Target, the hydrogenase maturation factor HypA from Archaea: MEAMHEMSLALSLLDTIKKSLEGKNVKKLREITIEVGSLAMVNTEQLSFCFSIVAKGEIFSDMKLDIQKKEAVFRCISCLREVSSEELLSNCSFCGSSMEFISGDELILKRIKAEVEDA

Starting binder, a nanobody: QVQLQESGGGLVQAGGSLRLSCAASGNIFGIYRAGWYRQAPGKEREFVASILGPRITFYADSVKGRFTISRDNAKNTVYLQMNSLKPEDTAVYYCAVRDPPLFTVEPSPDYWGQGTQVTVSS

Predicted structure:
């Protein structure tokens, strides 16, 4: 069930945001920037929708979710060249050897823009 | 707080087979990214095979067609089936595992096993 997957990720995002805001007196969240690896197997439209469902409360009411996709990085096992791609790469276009997957499966909370008030 | 238990190594004749296992325990909710690496005496650790998500696999050229990586998420275990073994496959084999992707502020670390010895006699 793909919607269940993105709902779980949306809850994870919400939890990570709340932990990042601990000890701060936040009035409003203006923008949340996340980075989604191209091989993290995430539907970003469904994620955004699921997040809109779980992010309840006045501090989220005018918030923008900015989703930045990041290409996967592969390294040739022979010539050691690194290549970035949105798609899976199996073989090095330079020397024909196999590729090793290096990165591109991560989900990162990059930035929170918030209005904070003095206590 | 993730512990990896490797098993299945040993001594085998050239042409034989072994199946390595890497069982993960602790605060892990499944295996999304896992890999096998090996290190022979006096050499650098080298990539052998990896799996990403349910079906994406990568293999070093030297093991393609002979080795198969797989996983059993019900057991949080990764396997390396090694067929047609050669003396040059002799090495300590290490598994590495990463948690399923959840949102974090910093990239999650890889967890590494202690290694299991594979020795292939000629």
């Amino acid at each position: 069930m793909e919607a269940m997957h993105e709902m779980s990720l949306a809850l994870s995002l919400l939890d990570t945001i709340k932990k990042s805001l601990e000890g701060k007196n936040v009035k409003k969240l203006r923008e949340i920037t996340i980075e989604v690896g191209s091989l993290a197997m995430v539907n970003t439209e469904q994620l955004s929708f699921c997040f809109s469902i779980v992010a309840k409360g006045e501090i989220f009411s005018d918030m923008k979710l900015d989703i930045q996709k990041k290409e996967a990085v592969f390294r040739c096992i022979s010539c050691l060249r690194e290549v970035s791609s949105e798609e899976l790469l199996s073989n090095c276009s330079f020397c024909g050897s196999s590729m090793e997957f290096i990165s591109g499966d991560e989900l990162i909370l990059k930035r929170i823009k918030a209005e904070v008030e003095d206590a | 707080q993730v512990q990896l238990q490797e098993s299945g190594g040993g001594l085998v004749q050239a042409g034989g087979s072994l199946r390595l296992s890497c069982a993960a325990s602790g605060n892990i909710f499944g295996i999304y990214r896992a890999g096998w690496y090996r290190q022979a005496p006096g050499k650098e650790r080298e990539f052998v095979a990896s799996i990403l998500g349910p079906r994406i696999t990568f293999y070093a050229d030297s093991v393609k067609g002979r080795f198969t990586i797989s996983r059993d998420n019900a057991k949080n275990t990764v396997y390396l089936q090694m067929n047609s073994l050669k003396p040059e496959d002799t090495a300590v084999y290490y598994c590495a595992v990463r948690d399923p992707p959840l949102f974090t502020v910093e990239p999650s670390p890889d967890y590494w096993g202690q290694g299991t010895q594979v020795t292939v006699s000629s």

The site combines a nonpolar helical patch (target Leu9, Leu13, Leu47), a strand edge (Leu107 to Leu109), acidic Asp105 and Glu106, and a surface around Phe74, Leu88 and Phe101. The binder's CDR3 covers the helical patch and strand edge, while CDR1 and CDR2 lie alongside.

All structures and effects on binding here are computed predictions, not measurements. Numbering is sequential along each chain rather than by an antibody scheme. Residues belong to the binder unless identified as the target's.

Trial 1 makes Leu102Val and Ser108Pro in CDR3. Leu102 rests against target Ser12, and Ser108 has no lasting contact. The variant is predicted to bind more strongly than the start and becomes the running best. Val102 grazes target Leu9, Ser12 and Leu107, and Pro108 grazes target Glu106. Such light contacts explain little, though proline may stiffen the loop.

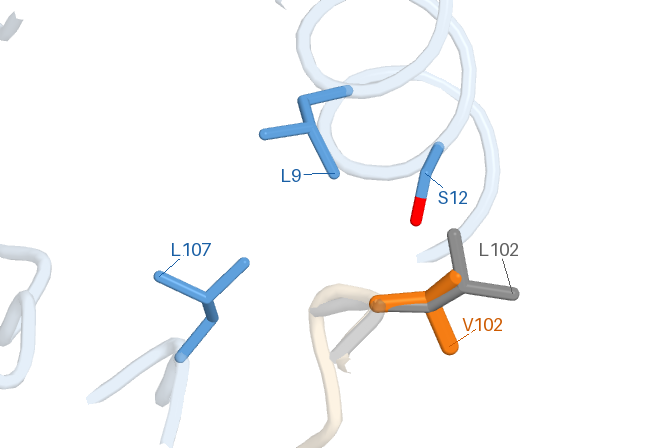
Leu102Val near target Leu9, Ser12 and Leu107, with the old side chain gray, the new one orange and target residues blue. In every panel, a dashed line is a polar contact in that particular model; the text goes by what most predictions agree on, which may be fewer bonds.

Trial 2 makes Phe58Leu and Val102Ala. Phe58, in CDR2, lies against target Phe74, Leu88 and Phe101, while Val102 has only glancing contacts. Predicted affinity is about level, so the running best stays. Leu58 meets target Leu88 and Ser90, and Ala102 grazes the same residues as valine. Both positions seem to tolerate a smaller nonpolar side chain.

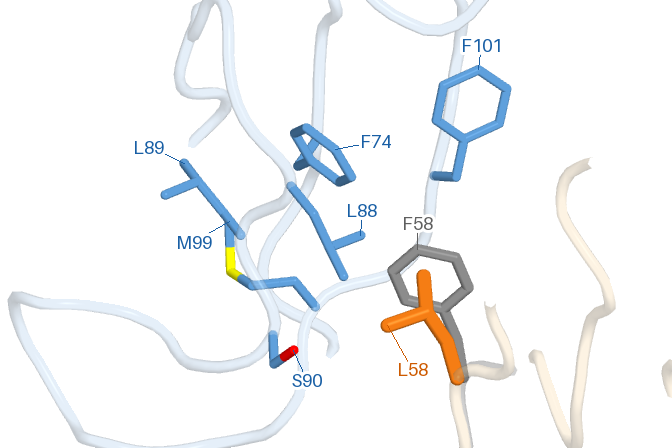
Phe58Leu among target Phe74, Leu88, Ser90 and Phe101.

Trial 3 makes Ile56Glu and Phe103Arg. Ile56 touches target Met41 and Leu88, and Phe103 nestles among target Leu9, Leu13, Ile34, Leu47, Leu107 and Ile108. With these changes, modelled binding appears greatly diminished, and the pair is dropped. No reliable pose emerges. The likeliest cause is a charged arginine facing a nonpolar pocket.

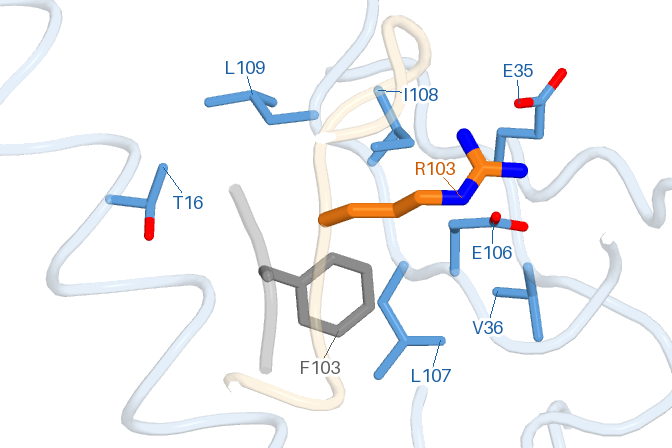
Phe103Arg, laid onto the earlier design's pose, near target Thr16, Leu107 and Ile108.

Trial 4 makes Phe58Tyr and Pro107Leu. Phe58 contacts target Phe74, Leu88 and Phe101, and Pro107 sits on target Ile108. This variant is predicted to be much the weaker binder and is set aside. Tyr58 hydrogen-bonds to the backbone of target Leu89 but leaves Leu88, and Leu107 shifts to target Glu106. Lost nonpolar contact or a looser CDR3 could be responsible.

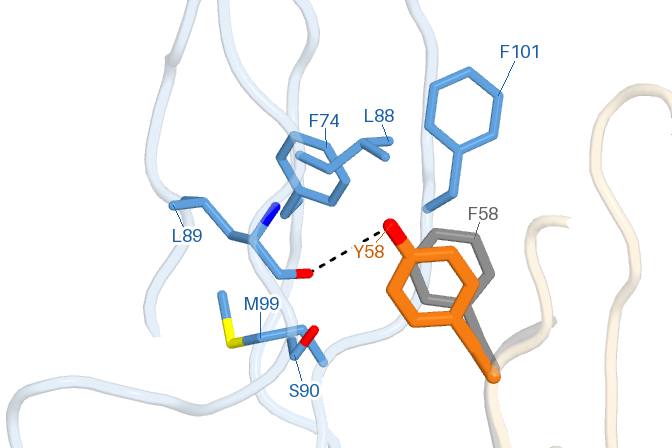
Phe58Tyr beside target Phe74, Leu88, Leu89 and Phe101.

Trial 5 pairs Phe58Tyr with Arg98Phe. Phe58 has the same nonpolar partners, and Arg98 forms salt bridges with target Asp105 and Glu106. Computed affinity falls far below the running best, which stands. Tyr58 again bonds to target Leu89, but of its old partners keeps only Phe74. Phe98 merely brushes target Asp105. Losing the charge pairing probably hurts, although tyrosine may share the blame.

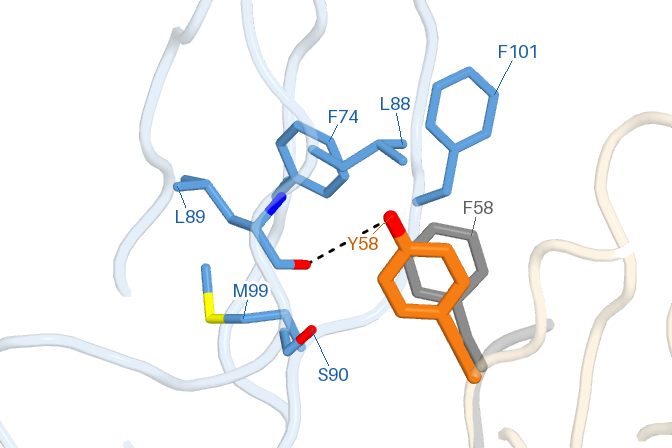
Phe58Tyr with target Phe74, Leu88, Leu89 and Phe101.

Trial 6 makes Phe58Ser and Glu106Arg. Phe58 still covers its nonpolar patch, while Glu106 only skims target Ile108. Predicted binding is greatly reduced, and neither change is kept. Ser58 hydrogen-bonds to the backbone of target Met99 but gives up all the ring's packing, and Arg106 skims the same isoleucine. One polar bond is probably poor compensation for the uncovered surface.

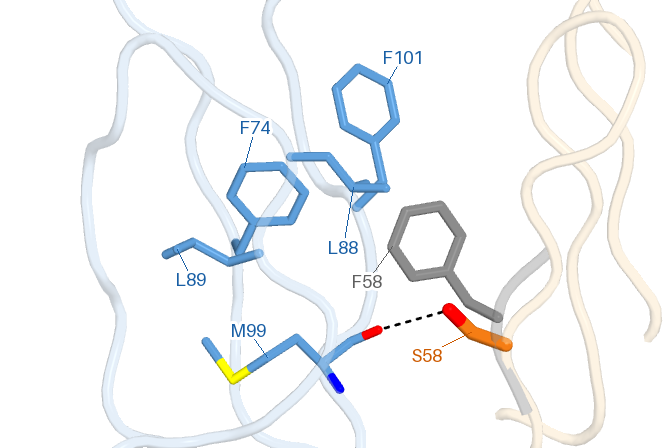
Phe58Ser near target Phe74, Leu88, Met99 and Phe101.

Trial 7 combines Ile56Glu and Phe58Leu. Ile56 lies on target Met41 and Leu88, and Phe58 on target Phe74, Leu88 and Phe101. The variant is predicted to be the stronger binder and becomes the running best. Glu56 keeps only the leucine contact, while Leu58 holds all the ring's partners and adds target Ser90 and Glu100. Tyr32 also gains a backbone bond to target Ala40. Leucine may fit better, but it brought no gain in trial 2, so credit goes to the pair. Tolerance of Glu56 also points to Arg103 as the problem in trial 3.

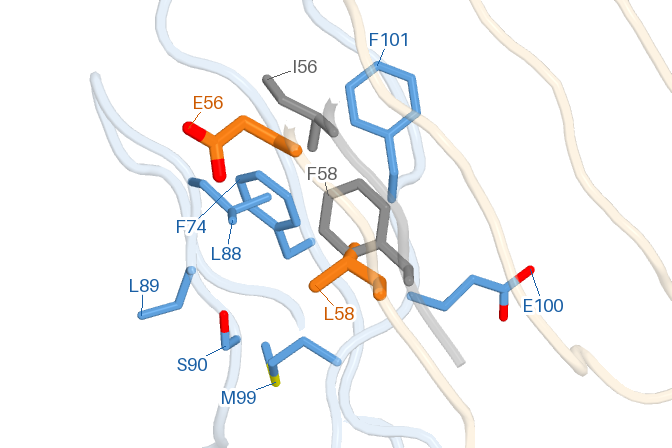
Phe58Leu and Ile56Glu with target Phe74, Leu88, Ser90, Glu100 and Phe101.

Trial 8 makes Leu58Met and Thr104Asp. Leu58 has the contacts just described, and Thr104 pairs backbone to backbone with target Leu107 and Leu109. Predicted affinity drops sharply, and the running best stays. Met58 loses target Ser90 and Glu100, while Asp104 keeps the pairing. Aspartate favors strand geometry less than threonine and may be unwelcome beside a nonpolar strand.

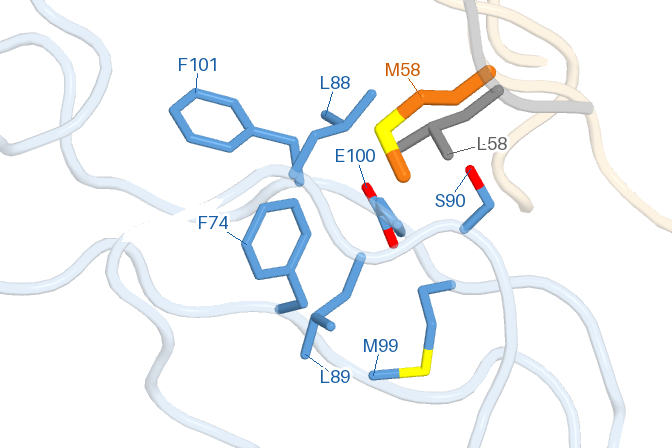
Leu58Met among target Phe74, Leu88, Ser90, Glu100 and Phe101.

Trial 9 makes Arg33Lys and Leu58Phe. Arg33, in CDR1, lies on target Phe101 and forms a salt bridge with target Asp105, while Leu58 spans target Phe74, Leu88, Ser90, Glu100 and Phe101. Modelled binding appears much weaker, so both are discarded. Lys33 trades the salt bridge for a bond to the backbone of target Ile102, and Phe58 loses target Ser90 and Glu100. Positive charge alone may not replace arginine's reach, though undoing Leu58 could also matter.

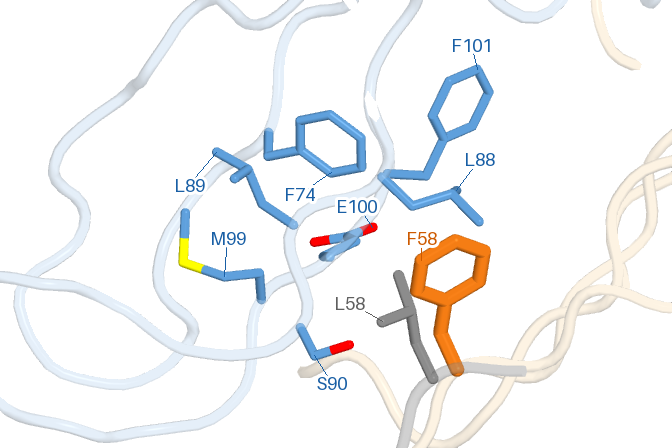
Leu58Phe among target Phe74, Leu88, Ser90, Glu100 and Phe101.

Trial 10 makes Arg33Thr and Tyr59Phe. Arg33 engages target Phe101 and Asp105, and the backbone of Tyr59 bonds to target Ser98. The variant is expected to bind far more weakly and is not kept. Phe59 preserves its bond, while Thr33 keeps the packing but offers target Asp105 only a neutral hydrogen bond. The missing salt bridge is the likelier cause.

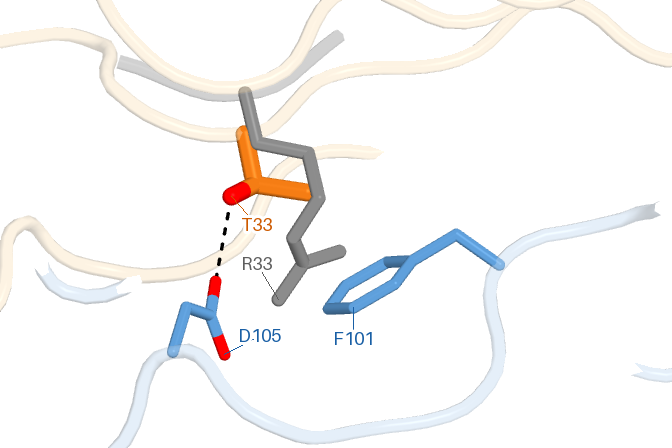
Arg33Thr beside target Phe101 and Asp105.

Trial 11 makes Tyr32Leu and Thr104Leu. Tyr32 bonds to the backbone of target Leu39 and Ala40 and rests on Ala40 and Asp105, while Thr104 pairs with the target strand. Computed affinity is far lower, leaving the running best in place. Leu32 retains only target Asp105, and Leu104 still pairs. Leucine cannot supply tyrosine's side-chain hydrogen bonding, which may explain the decline.

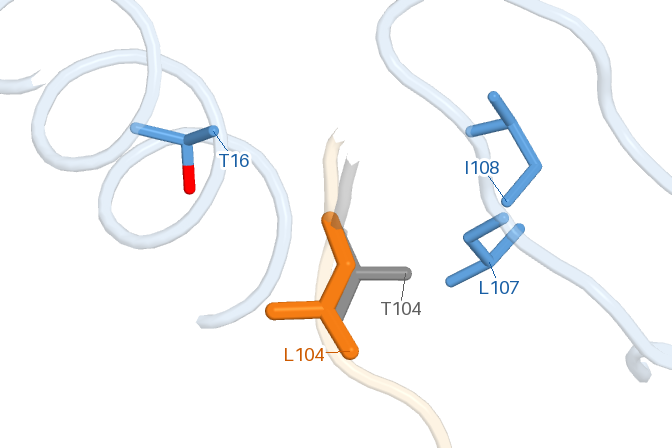
Thr104Leu near target Thr16, Leu107 and Ile108.

Trial 12 makes Arg33Tyr and Pro54Phe. Arg33 holds target Phe101 and Asp105, and Pro54 sits against target Met41. Predicted binding is diminished, though less severely, and the pair is dropped. Tyr33 keeps the packing without the salt bridge, and Phe54 hardly reaches the methionine. Either loss could account for the result.

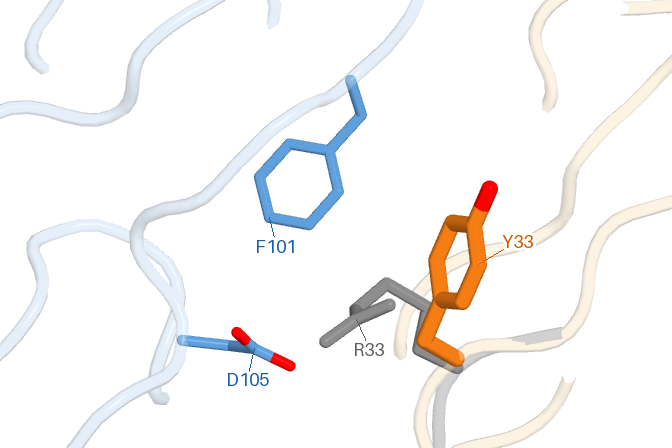
Arg33Tyr beside target Phe101 and Asp105.

Trial 13 makes Gly30Ser and Pro109Ser, where neither old residue has a persistent target contact. The variant is predicted to bind more strongly and becomes the running best. Neither serine gains a steady contact, and Tyr32 loses its hold on target Ala40. The contacts do not explain the gain, which might reflect loop shape.

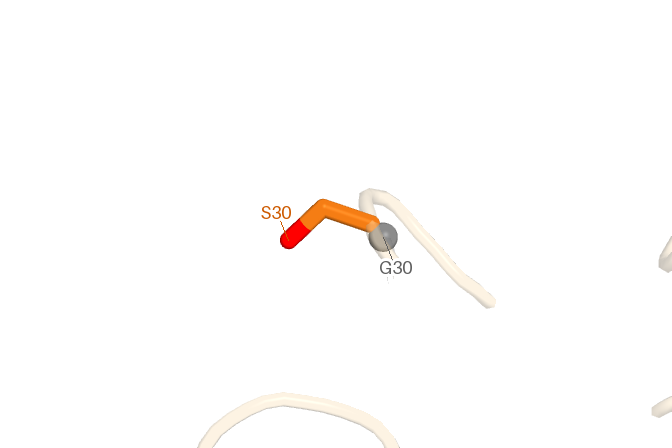
Gly30Ser, with no target residue close enough to draw.

Trial 14 makes Tyr32Glu and Thr104Val. Tyr32 now bonds to the backbone of target Leu39 and lies on target Met41 and Asp105, while Thr104 pairs with the strand. Predicted affinity is greatly diminished, and the running best stays. Val104 keeps the pairing, but Glu32 makes no lasting contact. Losing the ring and placing an acid near target Asp105 probably both hurt.

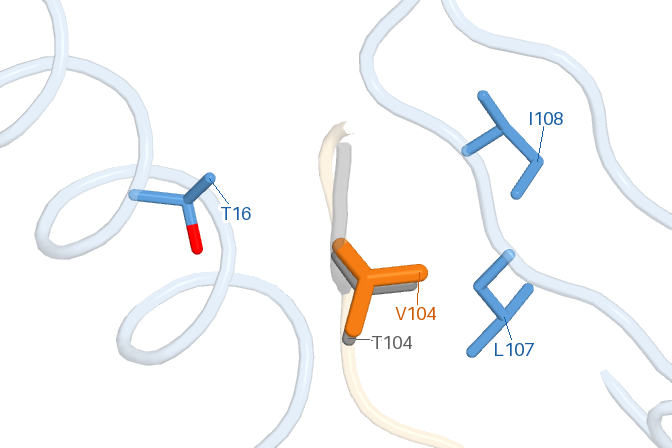
Thr104Val near target Thr16, Leu107 and Ile108.

Trial 15 makes Phe103Tyr and Val105Thr. Phe103 fills its nonpolar pocket, and Val105 lightly touches target Thr16, Ser20, Ile108 and Leu109. Modelled binding appears far weaker, and neither change is kept. The complex has no dependable pose. As with arginine, the pocket may reject a polar group, although Thr105 could contribute.

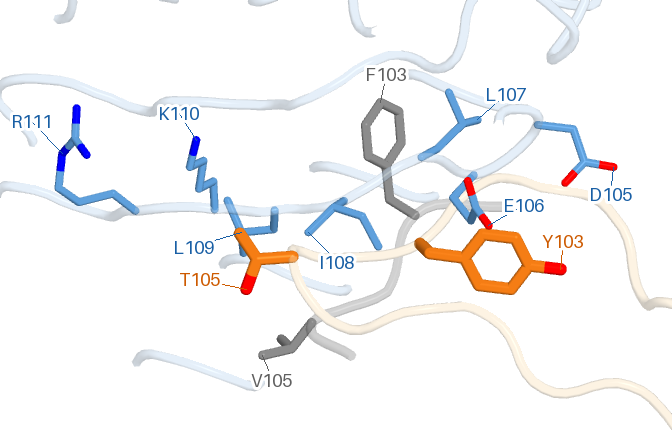
Phe103Tyr and Val105Thr, laid onto the earlier design's pose, near target Leu107, Ile108 and Leu109.

The best design comes from trial 13 and carries Gly30Ser, Ile56Glu, Phe58Leu, Leu102Val, Ser108Pro and Pro109Ser. It is predicted to bind far better than the start, with a confidently modelled interface.

Final binder: QVQLQESGGGLVQAGGSLRLSCAASGNIFSIYRAGWYRQAPGKEREFVASILGPRETLYADSVKGRFTISRDNAKNTVYLQMNSLKPEDTAVYYCAVRDPPVFTVEPPSDYWGQGTQVTVSS

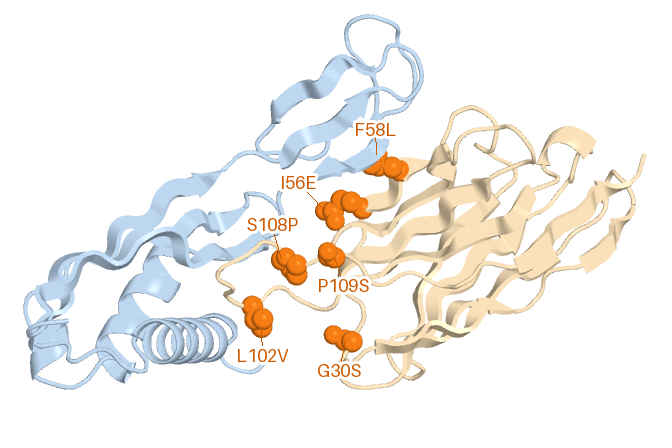
The final complex, with the target pale blue, the binder pale orange and side chains that differ from the start as orange spheres.

The predictions favor Phe103 in the target's helical pocket and Thr104 pairing with the neighboring strand, with Pro107 against target Ile108. They favor Tyr32 reaching the backbone of target Leu39, and Arg33 spanning target Phe101 and Asp105. Position 58 suits a nonpolar side chain against target Leu88, best seen as leucine alongside Glu56. Tyr59, Asp61 and Lys64 bond to target Ser98, while position 102 tolerates a small side chain.

The predictions disfavor polar groups at 58 or 103, and replacing Tyr32, Arg33, Arg98 or Thr104, even where backbone bonds survive. Every trial changes two residues, so these single-position preferences remain inferences.